Client: The site I'm asking about has a phenylalanine on one of its strands, facing the binder's loops. The target is an Imm1 family immunity protein from the Burkholderia cepacia complex: MNGKDCTSVVFSTDGETVFSARGGDDNRYVAFLAIATDDTFFTLIDPDKPDGECVDLVVGEQRGSYSMRQCVARATVIQAALHFCQFGKPDPSLNWQEG

The starting nanobody, numbered sequentially along its chain, is: QVQLQESGGGLVQAGDSLRLSCAASGRSIKYYAMGWFRQAPGKEREFVAASFIGLYYADSVKGRFTISRNNAKNTVYLQMNSLKPEDTAVYYCVARRPADFYGITNKDEYPYWGQGTQVTVSS

Here is the predicted structure of the unmutated complex.
């Protein structure tokens, strides 16, 4: 975990499954999991954050507008990444939004 | 593979609004990063807007343009308000599969392009 980004990209097979997470401003992280063969795309969310509110973040050296519910803590990202490394799928104890 | 077809371009006056549509077929857009690029005469294609995890806008259009999508209709939209003569260009709908957060504004990261729709804004 060096440089500007704290990113883990995990593949279970030859580029078919991806977990990616990036730190933004103020120790907020955005993460997703995609499985190409199942047309699966899930965004990690924090359901305790306000619905319908957005924040501008610089993620992956690009400024974007993200839902506040998409901003998760580093510990949540690490838990999701570890589960993905072990099982290749979303951690069911965490909160995910399809799309 | 996904096929993209833009519509809604035309000739308008400065200050007017237009809404571009991009109908997708072959695959559901909900599994894609979707965006818009534009090319003015004599210039390179430049980023306009994208919809992926977040929403992304070029500085020149932020606050005036809004990207949106309707997954049920498999369609992406670009609402363009307060149009200026410098917005005159061919507008292209683009798509790519999710891979990383980098390259959202980079035209070379998008393998799927529509044929383009002309927008002309007269002063």
């Amino acid at each position: 975990m060096n440089g500007k980004d704290c990113t883990s990209v995990v593949f279970s097979t030859d580029g078919e499954t991806v977990f990616s997470a990036r730190g933004g401003d103020d120790n907020r992280y955005v993460a997703f999991l995609a499985i190409a063969t199942d047309d699966t795309f899930f965004t990690l969310i924090d359901p305790d954050k306000p619905d319908g509110e957005c924040v501008d973040l610089v993620v992956g050296e690009q400024r974007g507008s993200y839902s506040m519910r998409q901003c998760v803590a580093r510990a949540t990202v690490i838990q999701a990444a570890l589960h993905f490394c072990q099982f290749g799928k979303p951690d069911p104890s965490l909160n995910w939004q399809e799309g | 593979q996904v096929q993209l077809q833009e519509s809604g371009g035309g000739l308008v006056q400065a200050g007017d609004s237009l809404r571009l549509s991009c109908a997708a077929s072959g695959r559901s857009i909900k599994y894609y990063a979707m965006g818009w690029f534009r090319q003015a005469p004599g210039k390179e294609r430049e980023f306009v807007a994208a919809s992926f995890i977040g929403l992304y806008y070029a500085d020149s259009v932020k606050g005036r343009f809004t990207i949106s999508r309707n997954n049920a209709k498999n369609t992406v939209y670009l609402q363009m308000n307060s149009l200026k003569p410098e917005d005159t260009a061919v507008y292209y709908c683009v798509a790519r599969r999710p891979a990383d957060f980098y390259g959202i504004t980079n035209k070379d990261e998008y393998p799927y392009w529509g044929q383009g729709t002309q927008v002309t804004v007269s002063s």

Consultant: That is target F32, contacted by both CDR2 and CDR3. Every structure and outcome here is computed, with no experiment behind it. Each variant is compared with the template, the best design so far.

Client: Is the D100T plus F101Y variant worth synthesizing for tighter binding?

Consultant: No, it is predicted to bind worse. In CDR3, D100 hydrogen-bonds to target S20 and forms a salt bridge with R22; threonine holds neither. Y101 loses phenylalanine's contacts with target A21, V30 and V59, plus its backbone bond to Q62. Either edit could be responsible.

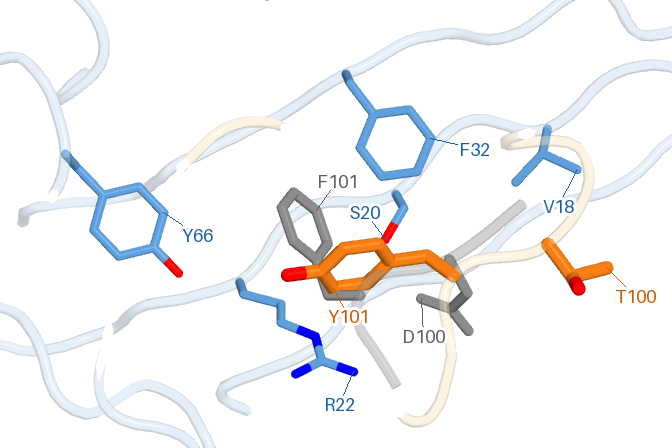
D100T and F101Y near target S20, R22 and F32, with old side chains gray, new ones orange and target residues blue. These views use one predicted model apiece and draw its polar contacts as dashes; some don't hold up in repeat predictions, and the text doesn't count them.

Client: True or false: Y31I with A99L favors binding.

Consultant: True, as modelled, and this becomes the template. In CDR1, I31 keeps tyrosine's packing against target D39 and T40 and adds A36. Tyrosine's hydrogen bond to the D39 backbone goes, but binder K30 makes one instead. In CDR3, L99 only grazes the target, as alanine does, though it also nears target V10 and S20. Better nonpolar fit may explain the shared gain.

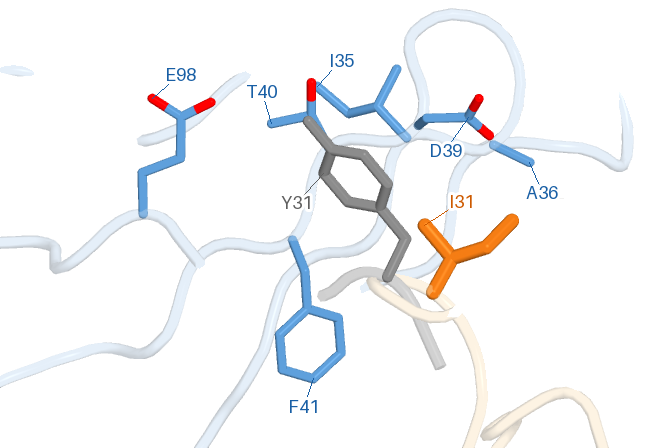
Y31I beside target A36, D39 and T40.

Client: What do I53R and Y56V do to the strength of the complex?

Consultant: They greatly weaken it in the prediction. In CDR2, I53 sits against target F32, F41 and Y66. Arginine gains hydrogen bonds to target T43 and G99 but leaves F32 and Y66. V56 loses tyrosine's packing and hydrogen bond with target Y66. New polar bonds apparently cannot replace so much aromatic contact.

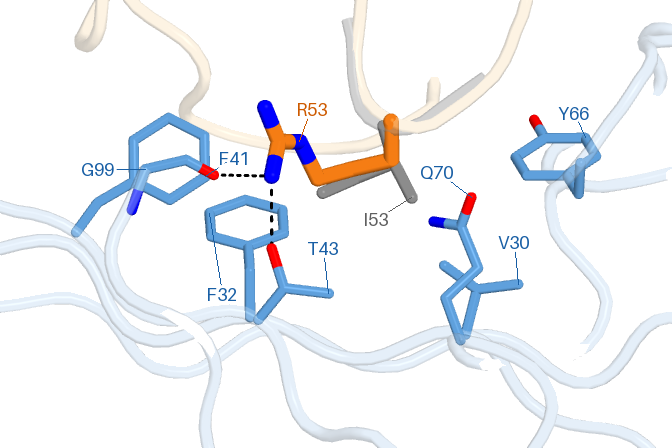
I53R among target F32, F41, T43, Y66 and G99.

Client: What do G54S and L99F do to affinity?

Consultant: They sharply reduce predicted affinity. S54 adds a hydrogen bond to the target's S65 backbone and packs against Y66, while F99 stays peripheral. However, binder F101, G103 and I104 all lose backbone bonds to target Q62, suggesting that CDR3 is displaced.

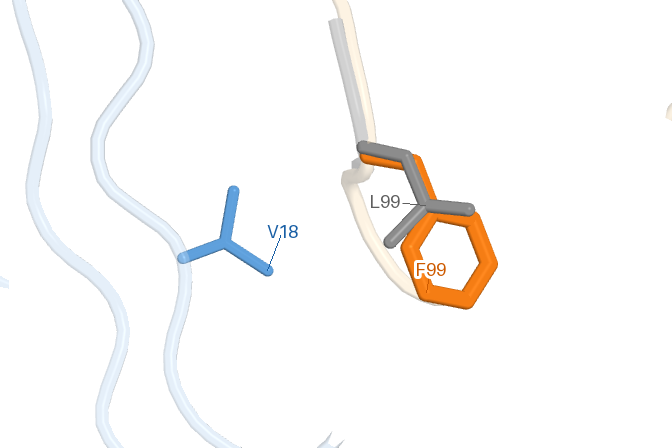
L99F near target V18.

Client: Which binds more tightly, the template or the L55P plus L99F variant?

Consultant: The template, by prediction. Binder L55 shares a backbone hydrogen bond with target S65; proline, lacking an amide hydrogen, merely rests there. The binder's I53 also loses its bond to target Q70. F99 again makes little contact, so the proline is the likelier cause.

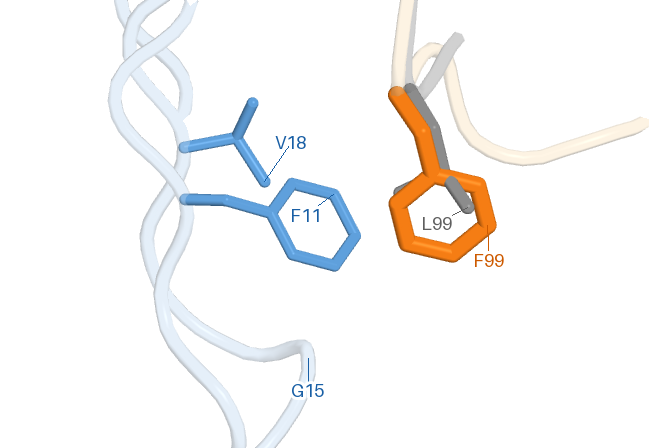
L99F near target F11, G15 and V18.

Client: Is G54T with L99R worth making?

Consultant: No, expect weaker binding. T54 bonds to the target's S65 backbone, but binder L55 loses its own bond there, and binder Y56 stops packing against target Y66. R99 hardly engages. Both replacements of G54 accompany lost backbone bonds, so glycine may suit this loop, though neither is tested alone.

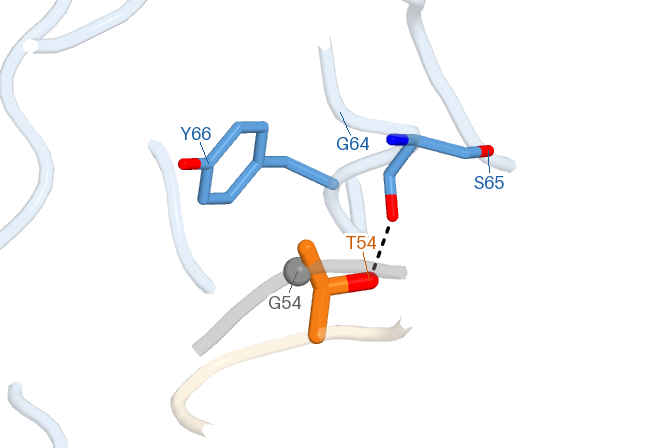
G54T beside target G64, S65 and Y66.

Client: True or false: I53V favors binding.

Consultant: True in the model, making it the new template. Valine keeps target F32, Y66 and the backbone bond to Q70, and trades F41 for T43. Binder D100 also bonds to target S20. With one carbon fewer, this branched side chain probably seats more comfortably.

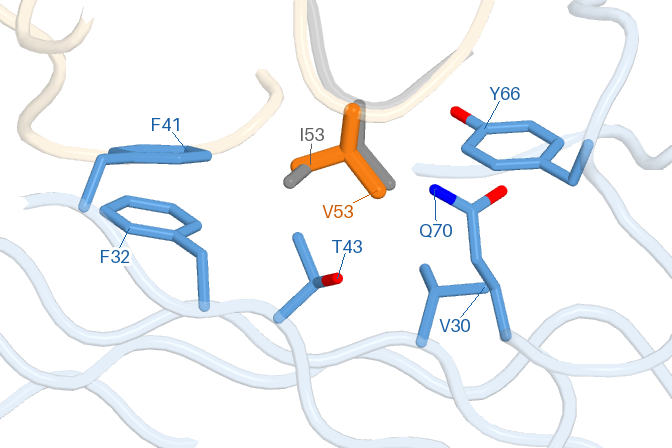
I53V among target F32, F41, T43, Y66 and Q70.

Client: What does I104L do to the complex's strength?

Consultant: Nothing notable is predicted, so the template stays. Both isomers at this CDR3 position pack against target Q62 and bond to it through the backbone, which plausibly makes their branching unimportant.

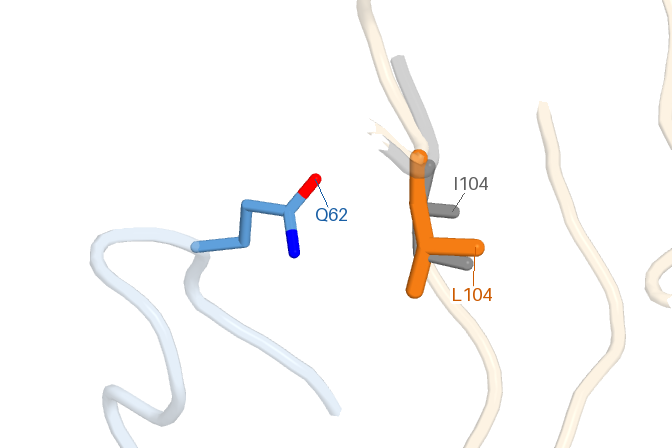
I104L beside target Q62.

Client: How do K30F and L55Q affect affinity?

Consultant: They lower the computed affinity. Binder K30 forms a salt bridge with target E98, whereas phenylalanine only brushes D39 and F41. Neighboring binder S28 and I31 lose contacts too. Q55 preserves the backbone bond to target S65, so the visible damage lies in CDR1, beside acidic target residues.

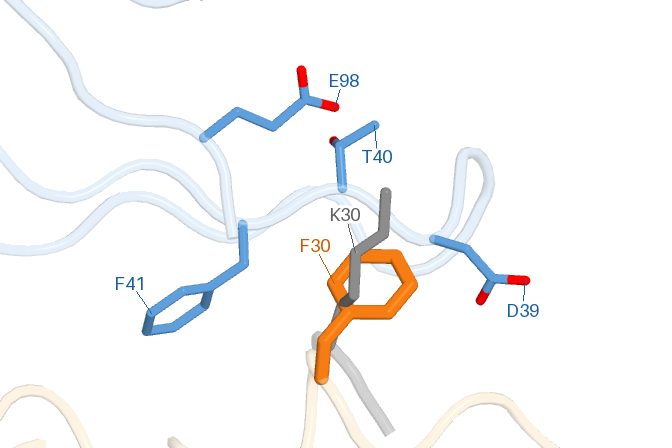
K30F near target D39, F41 and E98.

Client: Which binds more tightly, L99Y or the template?

Consultant: Neither; the predictions look equivalent, and leucine stays. Both side chains merely skim target V10, V18, S20 and F32. Tolerance of a ring here suggests that the earlier L99F variants suffer mainly from their partner edits.

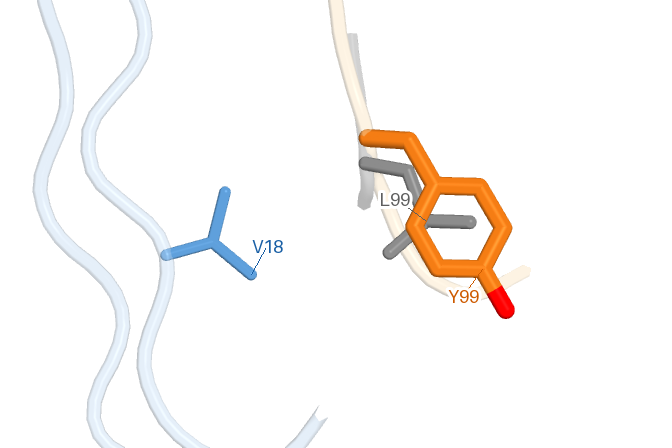
L99Y near target V18.

Client: Is F52Y worth synthesizing?

Consultant: No, it probably binds worse, going by the model. In CDR2, F52 packs against target F32 and F41; tyrosine keeps only F32. Binder D100 also loses its links to target S20 and R22. The added hydroxyl seems poorly accommodated at this aromatic patch.

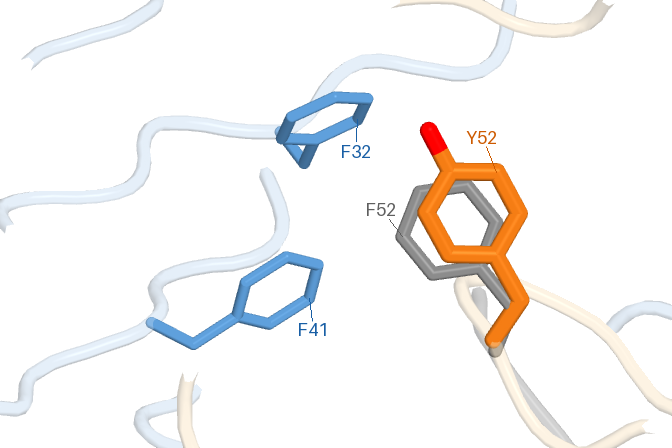
F52Y beside target F32 and F41.

Client: True or false: F101R with Y102W favors binding.

Consultant: False; it is predicted to disfavor binding. R101 abandons phenylalanine's broad contact, only skimming target R22, a like charge. W102 moves from tyrosine's place by target G60 and E61 onto V30, F32 and V59, and takes over the Q62 backbone bond. That spot seems to suit a ring, but the substitution falls short.

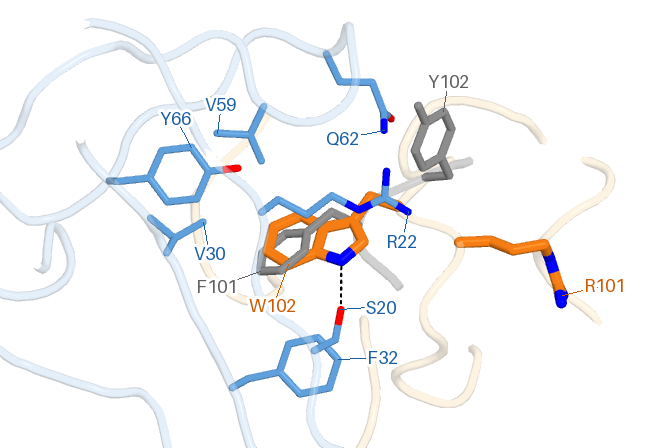
F101R and Y102W near target R22, V30, F32, V59 and Q62.

Client: What does V53Y do to the strength of the complex?

Consultant: It weakens it greatly, as computed. Tyrosine keeps valine's contacts, adds packing with target V30, A31 and Q70, and bonds to the A31 backbone. Yet binder Y102 loses target R22, G60 and E61. I infer that the ring is too bulky and disturbs how CDR3 sits.

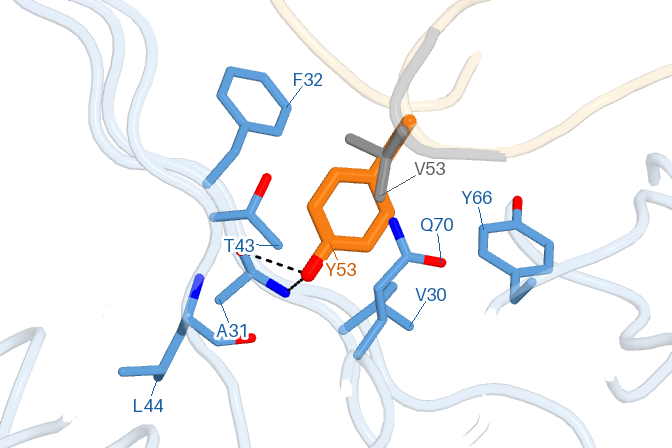
V53Y among target V30, A31, F32, T43, Y66 and Q70.

Client: What do P98A and Y102D do to affinity?

Consultant: They raise predicted affinity, and both enter the template. In CDR3, A98 retains proline's packing against target F32 and F41. D102 exchanges tyrosine's packing for a salt bridge with target R22. That charge pairing may outweigh losses such as binder K30's bridge to target E98, but neither edit is isolated.

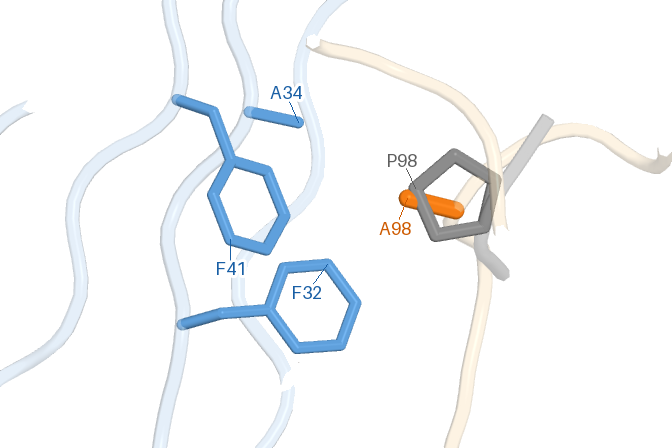
P98A beside target F32, A34 and F41.

Client: Which binds more tightly, the template or S28F with D100E?

Consultant: The model prefers the template. F28 contacts target D39 as serine does, and E100, like aspartate in this template, hardly engages. Binder R27 loses its salt bridge to target D39 and its bond to the A36 backbone, which new backbone bonds from binder K30 and I31 apparently fail to offset.

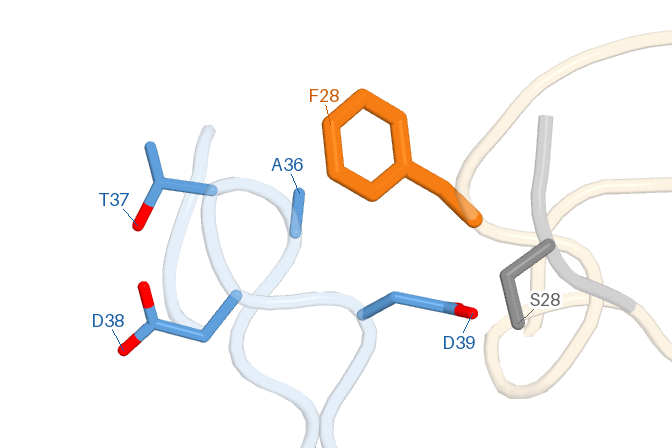
S28F near target A36, D38 and D39.

Client: Is V53Q with I104L worth making?

Consultant: No, it is expected to bind worse. Q53 keeps valine's aromatic neighbors and hydrogen-bonds to target T43, while binder A98 loses target F41. L104 keeps its backbone bond to target Q62 but not its packing. Since I104L alone looks neutral on the previous template, a longer, polar side chain at 53 is the likelier problem.

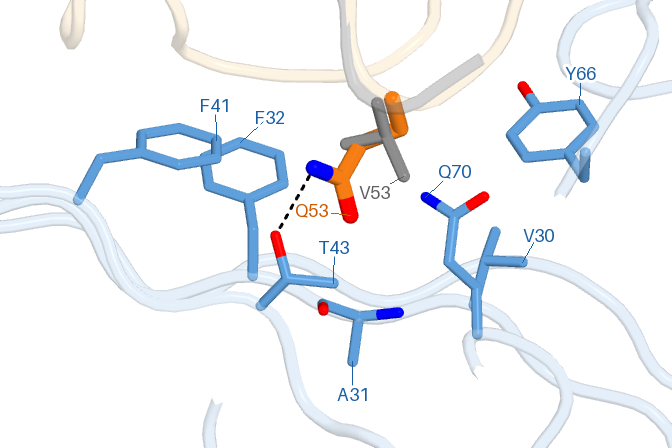
V53Q among target F32, F41, T43, Y66 and Q70.

Client: Which design is best overall?

Consultant: The one carrying Y31I, I53V, P98A, A99L and Y102D. It has a confidently modelled interface and is predicted to bind far better than the start: QVQLQESGGGLVQAGDSLRLSCAASGRSIKIYAMGWFRQAPGKEREFVAASFVGLYYADSVKGRFTISRNNAKNTVYLQMNSLKPEDTAVYYCVARRALDFDGITNKDEYPYWGQGTQVTVSS

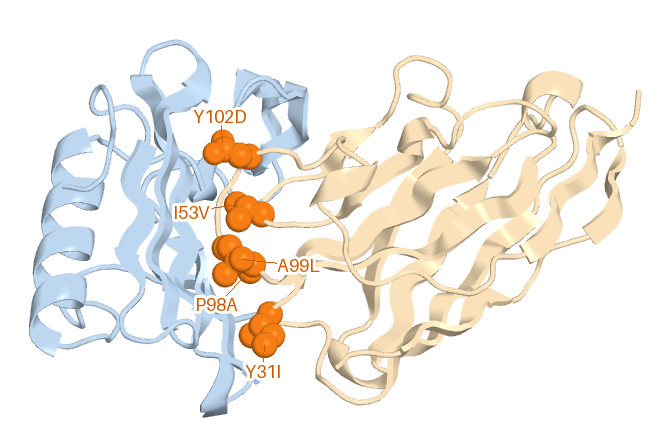
The final complex, with the target pale blue, the binder pale orange and side chains differing from the start as orange spheres.

Client: What does this target want from a binder?

Consultant: The predictions favor a snug nonpolar center around target F32 and F41: phenylalanine at binder 52, a small branched residue at 53, and F101 reaching across to target V30 and V59. Alanine suffices at binder 98.

Around that center, they favor keeping binder Y56 against target Y66, and backbone hydrogen bonds from binder 53 to target Q70, 55 to S65, and CDR3 to Q62. At the edges, they favor complementary charges, binder R27 with target D39 and binder D102 with target R22, with I31 packing against target A36. Binder 99 and 104 show some tolerance.

They disfavor bulky or polar side chains at binder 53 and a hydroxyl at 52. On the weaker evidence of paired edits, also avoid proline at 55 and replacing G54 or F101. Extra contacts at one position tend not to pay when another part of the binder loses its hold.